Fitting a minibinder to a DUF4258 protein

A lone phenylalanine sat among the strands of the binding site, with valines, isoleucines and tyrosines for company and charged residues on the surrounding helices and loops. The site belonged to a DUF4258 domain-containing protein from Bacteroidales, and its partner was a helical minibinder of 74 residues. Every structure and outcome here was computed, and none was measured in an assay.

The target sequence was: MLDSMKFIFSKHAEEQMLRRGLDKDQVLTVIQNPDEIIADDSEEVVIFQSVIKENEQLFLLRVFINRSKQPKRIVTLYKTTKIKKYYEGKI

The starting binder was: MSESEEFEEASAELLAAAERGDKEAAREAIRRLREVAGGKVSKIMWQMFDEQVDEGLEASDVRGLLEELREELQ

Folding the sequences together gives this model.
């Protein structure tokens, strides 16, 4: 079930996707079925993240979402090979 | 210097640091921004800036993050 149909991409997030070649469908998949959600005490801005595989390389796709906005706002995002730095679960 | 002037000065310093690739100056500018505005936005917003320095310091990325920070402070 799509639990939040009202997301918007910030201008910055859209520019990041364009500059870095990030696939919008892949981003939406992470939001719908994240490996981890990381929050601080406020839970206003949270990180949705999943390990993905592209061309035999593993990446962590991290999506920063402000859930206190209506619509919820994707603030920024990136993928990184530094998975152990950010991934809290055991791999 | 007012809080608004301090914010704009630190923002300009962050952009200048990004343009020259100076990660230490960028971290200091982020610290200054956080001192002026830190309680008004979530801790993860500040984490975004630190991660941008770690993952690749680019002026265009910094400019975009500063725009998002301003949106949060309005």
């Amino acid at each position: 079930m799509l639990d939040s149909m009202k997301f918007i991409f910030s201008k910055h997030a859209e520019e990041q996707m364009l500059r870095r070649g990030l696939d919008k469908d892949q981003v939406l998949t992470v939001i719908q079925n994240p490996d981890e959600i990381i929050a601080d005490d406020s839970e206003e801005v949270v990180i949705f993240q999943s390990v993905i595989k592209e061309n035999e390389q593993l990446f962590l796709l991290r999506v920063f979402i402000n859930r206190s906005k209506q619509p919820k706002r994707i603030v920024t995002l990136y993928k990184t090979t530094k998975i152990k730095k950010y991934y809290e679960g055991k791999i | 210097m007012s809080e608004s002037e301090e914010f704009e000065e630190a923002s300009a310093e962050l952009l200048a640091a990004a343009e020259r690739g100076d990660k230490e100056a960028a971290r200091e500018a982020i610290r200054r921004l956080r001192e002026v505005a830190g309680g008004k936005v979530s801790k993860i917003m500040w984490q975004m800036f630190d991660e941008q320095v770690d993952e690749g310091l680019e002026a265009s990325d910094v400019r975009g993050l500063l725009e998002e920070l301003r949106e949060e402070l309005q």

The binder met the target mainly through its third and fourth helices. Each variant was made from the best design so far, which I call the reference, and compared with it.

We begin with Met48 to Pro, in the binder's third helix, where methionine had rested against the target's Phe64, Val75 and Thr76. Judged against the reference, the variant's predicted hold was firmer, and it became the new reference. Proline kept target Phe64 and Thr76 and exchanged Val75 for Tyr78. Binder Met45 took up target Val75 and binder Gln47 gained a hydrogen bond to target Arg62, although some contacts with the target's Ala39 and Asp40 went. The compact ring may have let the helix settle better against the strands.

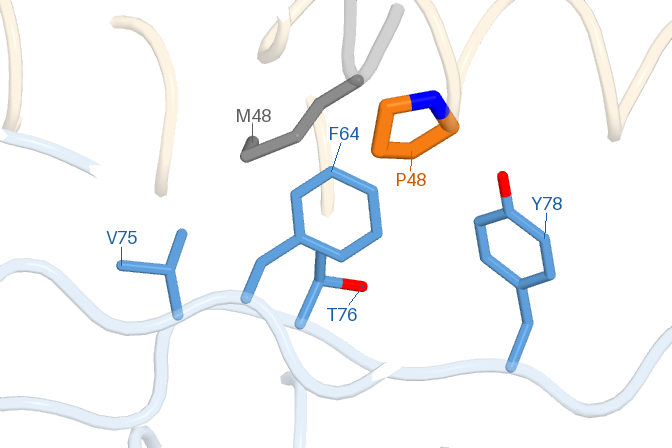
Met48 to Pro, with the old side chain gray, the new one orange, and target Phe64, Val75, Thr76 and Tyr78 blue. In every panel, a dashed line is a polar contact in that particular model; the discussion ignores those that don't recur across predictions.

The next variant combined Met45 to Trp with Glu51 to Asp, both in the third helix. Methionine had touched target Val45 and Val75, while glutamate had lain against target Tyr78, hydrogen-bonded to Thr80 and Tyr86, and formed a salt bridge with Lys82. The prediction was that the pair weakened binding. Tryptophan kept only Val75, and aspartate lost Thr80 and traded Lys82 for the target's Lys85. This variant alone could not divide the blame.

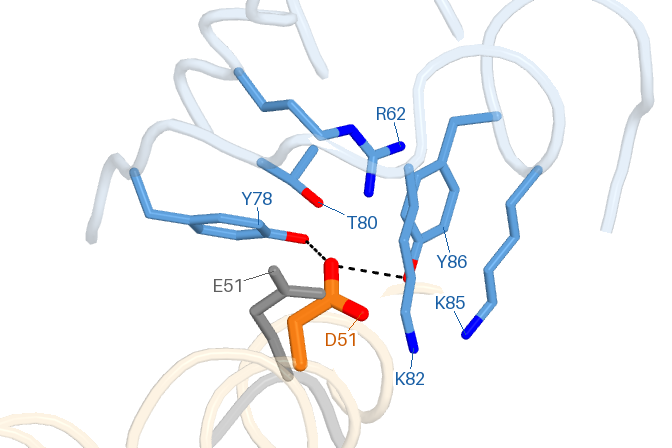
Glu51 to Asp, with target Tyr78, Thr80, Lys82, Lys85 and Tyr86.

Glu51 to Asp was then made alone, shortening the side chain that had reached target Tyr78, Thr80, Lys82 and Tyr86. Predicted affinity sank below that of the reference. Aspartate hydrogen-bonded to both tyrosines and paired with target Lys85, but again lost Thr80 and Lys82. Since the charge was the same, glutamate's extra reach probably mattered.

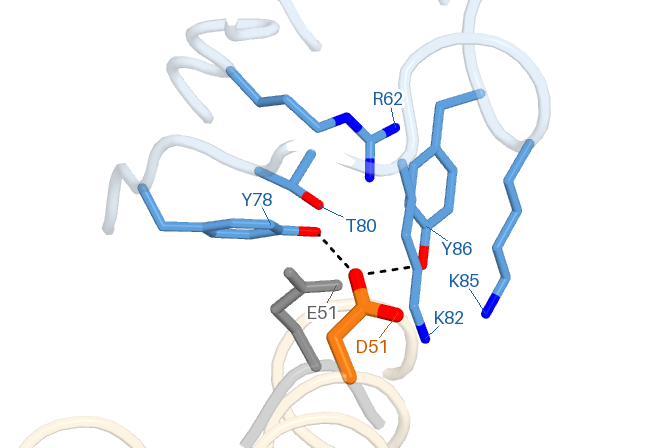
Glu51 to Asp among target Arg62, Tyr78, Thr80, Lys82, Lys85 and Tyr86.

One turn earlier in the helix came Gln47 to Ser. Glutamine had hydrogen-bonded to target Arg62 and leaned on Tyr86. For this binder, the substitution was predicted to hinder binding. Serine kept the Arg62 bond, added one to target Tyr78 and touched Phe64, but left Tyr86, while binder Asp54 lost its salt bridge to target Lys82. The new contacts apparently did not repay those losses.

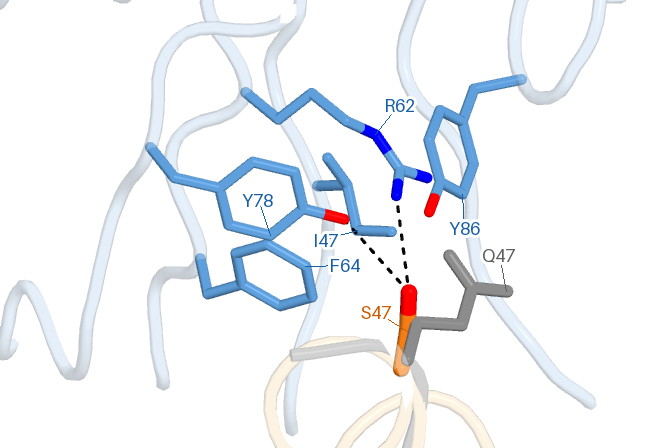
Gln47 to Ser, with target Arg62, Phe64, Tyr78 and Tyr86.

Lys40 to Arg changed a residue in the binder's second helix that had made no lasting contact with the target. The variant came out on par with the reference in predicted binding and was not kept. Arginine found no partner either, as one might expect of a conservative exchange outside the interface.

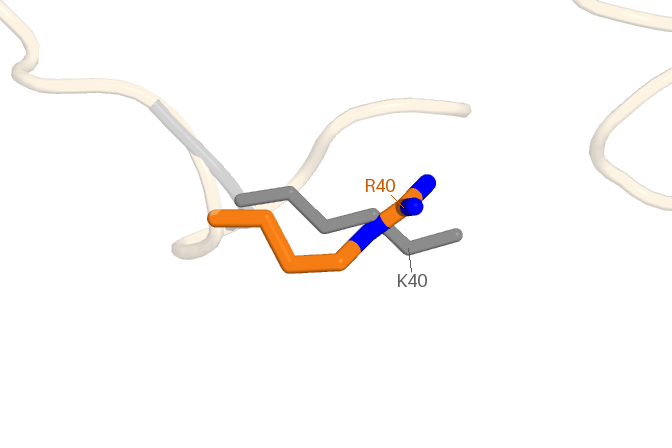
Lys40 to Arg, with no target residue near enough to draw.

Ile44 to Met, in the third helix, came with Gly64 to Ser, in the fourth. Isoleucine had nestled against target Val45, Val46 and Ile47, and glycine had only grazed target His12. The modelled hold was looser than that of the reference. Methionine touched target Asp40, Val45, Ile47 and Phe64, and serine hydrogen-bonded to target His12 and Glu15. However, binder Glu55 lost target Lys82, and binder Leu65 lost target Thr76. The helices may have shifted to make room, though neither substitution was tested alone.

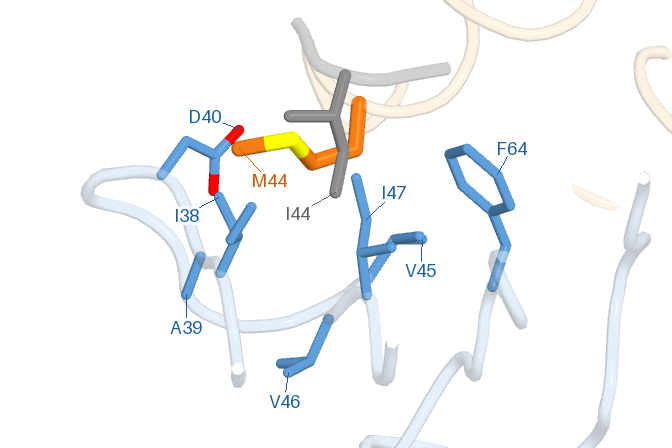
Ile44 to Met, with target Asp40, Val45, Val46, Ile47 and Phe64.

Met45 to Trp was next tried by itself, replacing the binder methionine that had spanned target Val45 and Val75. The prediction was that binding stayed about the same, and methionine remained. Tryptophan touched only Val75, while the backbone of binder Gly56 gained a hydrogen bond to target Arg20, perhaps offsetting the loss.

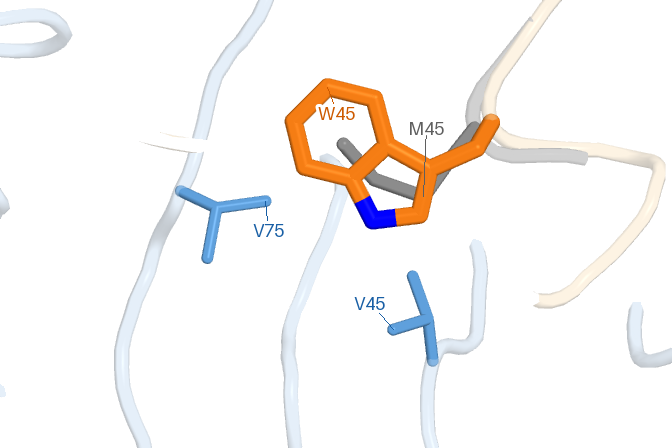
Met45 to Trp beside target Val45 and Val75.

Another variant joined Glu51 to Asp with Glu72 to Gln. Binder Glu51 had engaged target Tyr78, Thr80, Lys82 and Tyr86. Glu72, late in the fourth helix, had hydrogen-bonded to target Asn66 while lying near the like charge of target Glu44. Expected affinity fell below the reference. Glutamine removed that repulsion but lost the hydrogen bond. Aspartate paired with both target Lys82 and Lys85 this time, yet still missed Thr80. That missing bond was common to every Asp51 variant, making it a plausible cause.

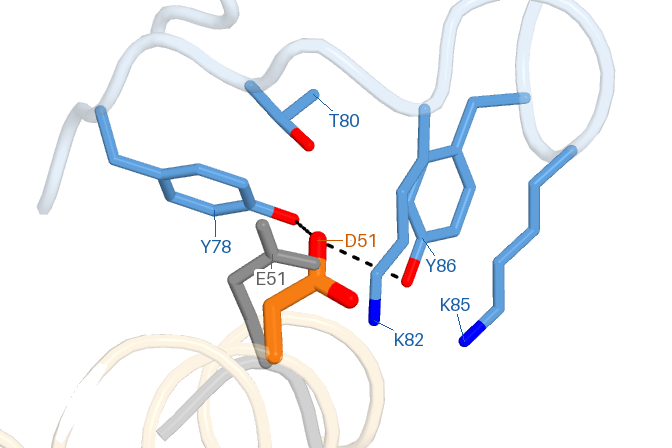
Glu51 to Asp, facing target Tyr78, Thr80, Lys82, Lys85 and Tyr86.

Glu55 to Tyr replaced a third-helix residue that had lain along target Lys82 and formed a salt bridge with it. The substitution was neutral for predicted binding and was set aside. Tyrosine still lay against the lysine, although the bridge went, as did one between binder Asp54 and target Lys85. Packing by the ring may have made up for the lost charge pairs.

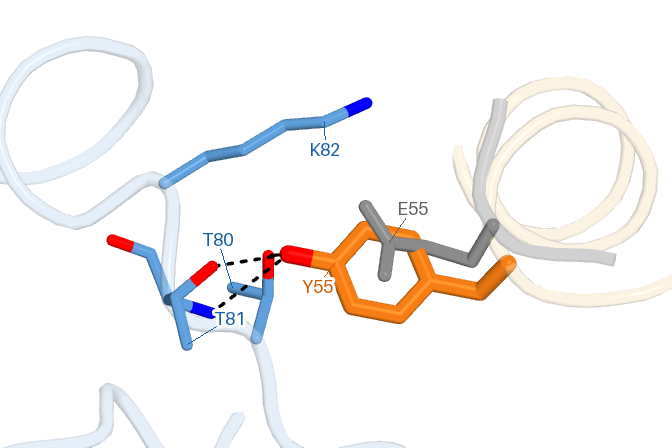
Glu55 to Tyr, with target Thr80, Thr81 and Lys82.

Glu55 to Asp, at that same contact with target Lys82, was paired with Leu65 to Phe in the fourth helix, where leucine had touched target His12 and Thr76. This binder was predicted to be far looser than the reference. Aspartate kept the salt bridge, and phenylalanine kept both neighbours while adding a backbone hydrogen bond to His12. Elsewhere, binder Gln47, Pro48 and Asp54 lost contacts with target Tyr86, Thr76 and Lys82, respectively. The bulky ring might have displaced the third helix, or the shorter acid might have pulled it out of position.

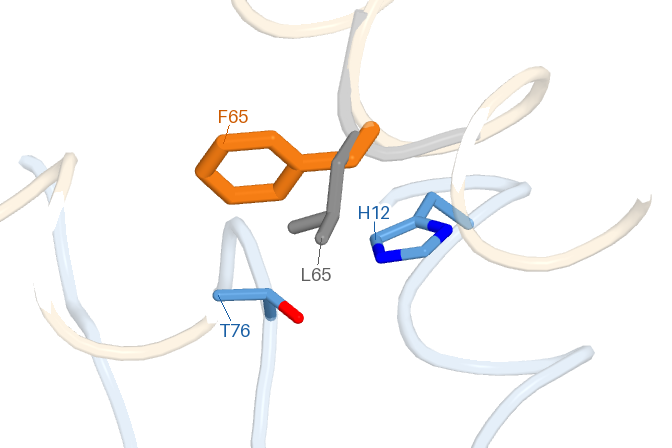
Leu65 to Phe beside target His12 and Thr76.

Ile44 to Leu came with Ser60 to Arg. Isoleucine had sat against target Val45, Val46 and Ile47, while the serine, in the fourth helix, had just brushed target Arg19. Against the reference, the computed hold was firmer, and both substitutions were carried forward. Leucine gave up Val46 but reached across the target's Ile38, Ala39 and Asp40. Arginine lay against Arg19 despite their like charges, and binder Asp61 gained a hydrogen bond to target Gln16. Broader packing at either position could have explained the gain.

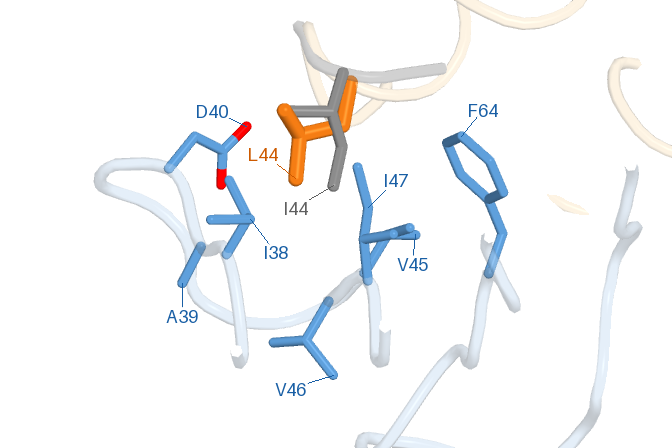
Ile44 to Leu, with target Ile38, Ala39, Asp40, Val45, Val46 and Ile47.

On this reference, Ser42 to Asn was combined with Glu68 to His. The serine, in a binder loop, had hydrogen-bonded to target Asp40 and touched Val45. The glutamate, in the fourth helix, had contacted target Ser10, His12 and Val75 and formed a salt bridge with Arg73. The prediction was that the pair greatly weakened binding. Asparagine kept the serine's contacts and added a bond to the target's own Ser42, though binder Lys43 lost its backbone bond to Asp40. Histidine retained only Val75, and binder Glu71 took over Arg73. I suspected the loss of the glutamate, but no variant isolated it.

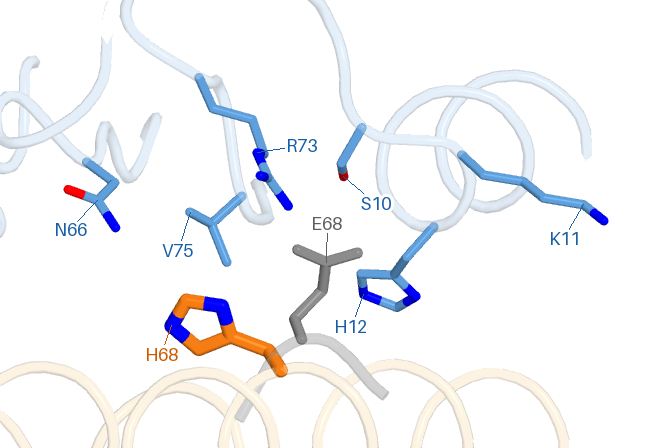
Glu68 to His, with target Ser10, His12, Arg73 and Val75.

Met45 to Trp returned, now next to binder Leu44, with methionine still bridging target Val45 and Val75. Predicted affinity dropped below the reference. Tryptophan again lost Val45, and binder Glu72 no longer packed against target Asn66. A substitution tolerated earlier had become costly, perhaps because the revised interface had less freedom to accommodate the ring.

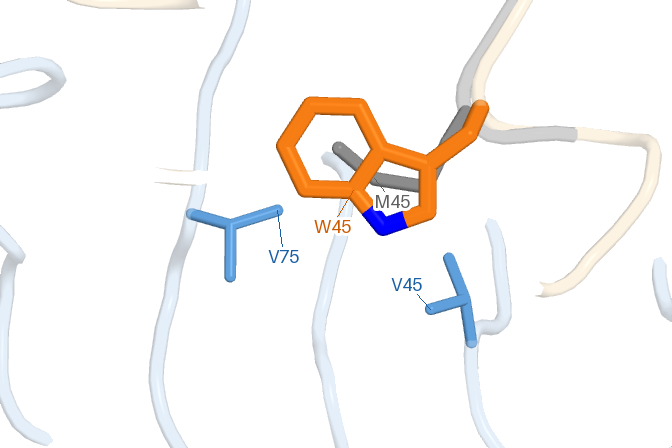
Met45 to Trp, with target Val45 and Val75.

Glu67 to Ala trimmed a fourth-helix residue that had no regular partner on the target. It was neutral for modelled binding and was not retained. Alanine made no steady contact either, so the charge here probably contributed little.

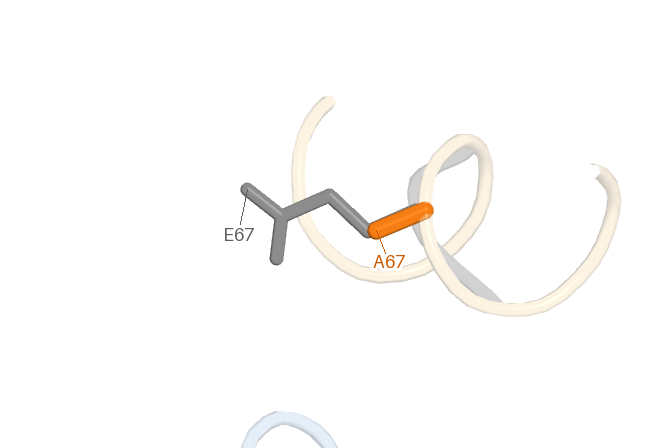
Glu67 to Ala, with no target residue within drawing distance.

Asp61 to Ser altered a fourth-helix residue that had hydrogen-bonded to target Gln16 and formed salt bridges with Arg19 and Arg20. The variant was predicted to bind about as well as the reference, which stayed in place. Serine kept only Gln16, but binder Glu58 picked up Arg20. A neighbouring acid may therefore have covered part of the loss.

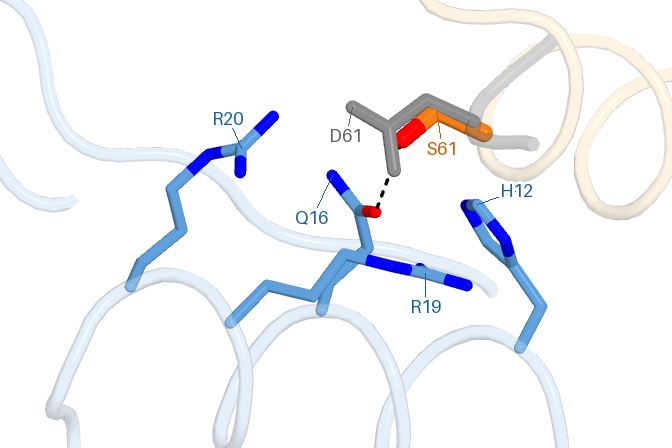
Asp61 to Ser, with target His12, Gln16, Arg19 and Arg20.

Arg60 to Gln replaced the binder arginine that had lain against the similarly charged target Arg19. The predicted hold was neither firmer nor looser, and arginine stayed. Glutamine kept the packing without the repulsion, while binder Asp61 lost its bond to target Gln16. A positive charge thus seemed unnecessary here. Because both side chains packed against Arg19, however, the earlier gain still could not be assigned to binder Leu44 alone.

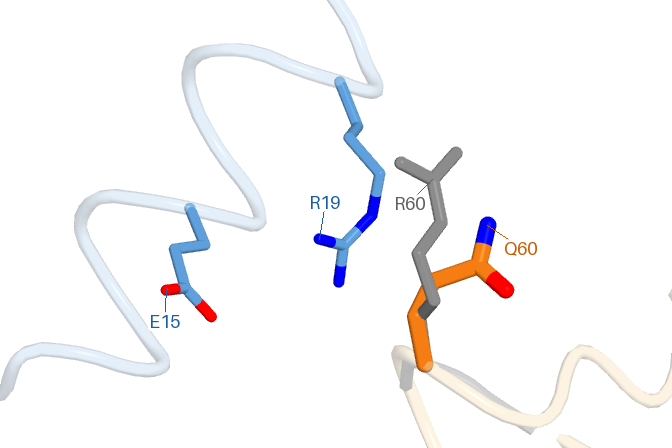
Arg60 to Gln beside target Glu15 and Arg19.

Gln52 to Glu placed a charge in the third helix, where glutamine had only skimmed target Arg20. Expected affinity stayed level with the reference, and the substitution was not adopted. Glutamate also made only glancing contact, apparently too little for a useful salt bridge.

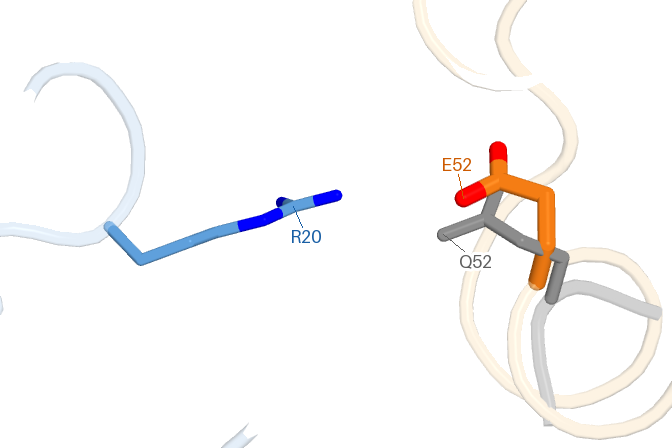
Gln52 to Glu near target Arg20.

The best design overall carried Met48 to Pro, Ile44 to Leu and Ser60 to Arg. It was predicted to bind far better than the start, and its interface was modelled with confidence.

Its sequence was: MSESEEFEEASAELLAAAERGDKEAAREAIRRLREVAGGKVSKLMWQPFDEQVDEGLEARDVRGLLEELREELQ

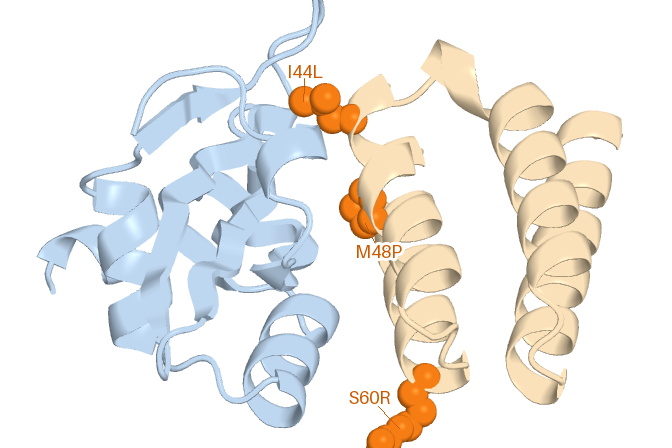
The whole final complex, with the target pale blue, the binder pale orange, and the side chains that differ from the start as orange spheres.

So what did this target want? Along its strands, the predictions favored nonpolar side chains of modest size. Binder Pro48 sat against target Phe64, Thr76 and Tyr78, binder Met45 spanned target Val45 and Val75, and binder Leu44 covered the patch around target Ile38 and Ile47. Beside these, they favored polar side chains with reach: binder Gln47 for target Arg62 and Tyr86, and binder Glu51 for target Tyr78, Thr80, Lys82 and Tyr86.

On the binder's fourth helix, the favored designs had Leu65 against target His12 and Thr76, Glu68 paired with target Arg73, and a long side chain at position 60 along target Arg19. The case for these, as for Leu44, rested on paired substitutions. Binder positions 40, 52 and 67 tolerated the changes tried, as did position 55 with tyrosine and position 61 with serine.

The predictions argued against shortening binder residues 47 or 51, against tryptophan at 45 in the final setting, and against Met44 together with Ser64. They argued most strongly against Asp55 with Phe65, and Asn42 with His68. Several of these variants gained hydrogen bonds and still fared worse, so a new contact had to be weighed against whatever the rest of the interface gave up.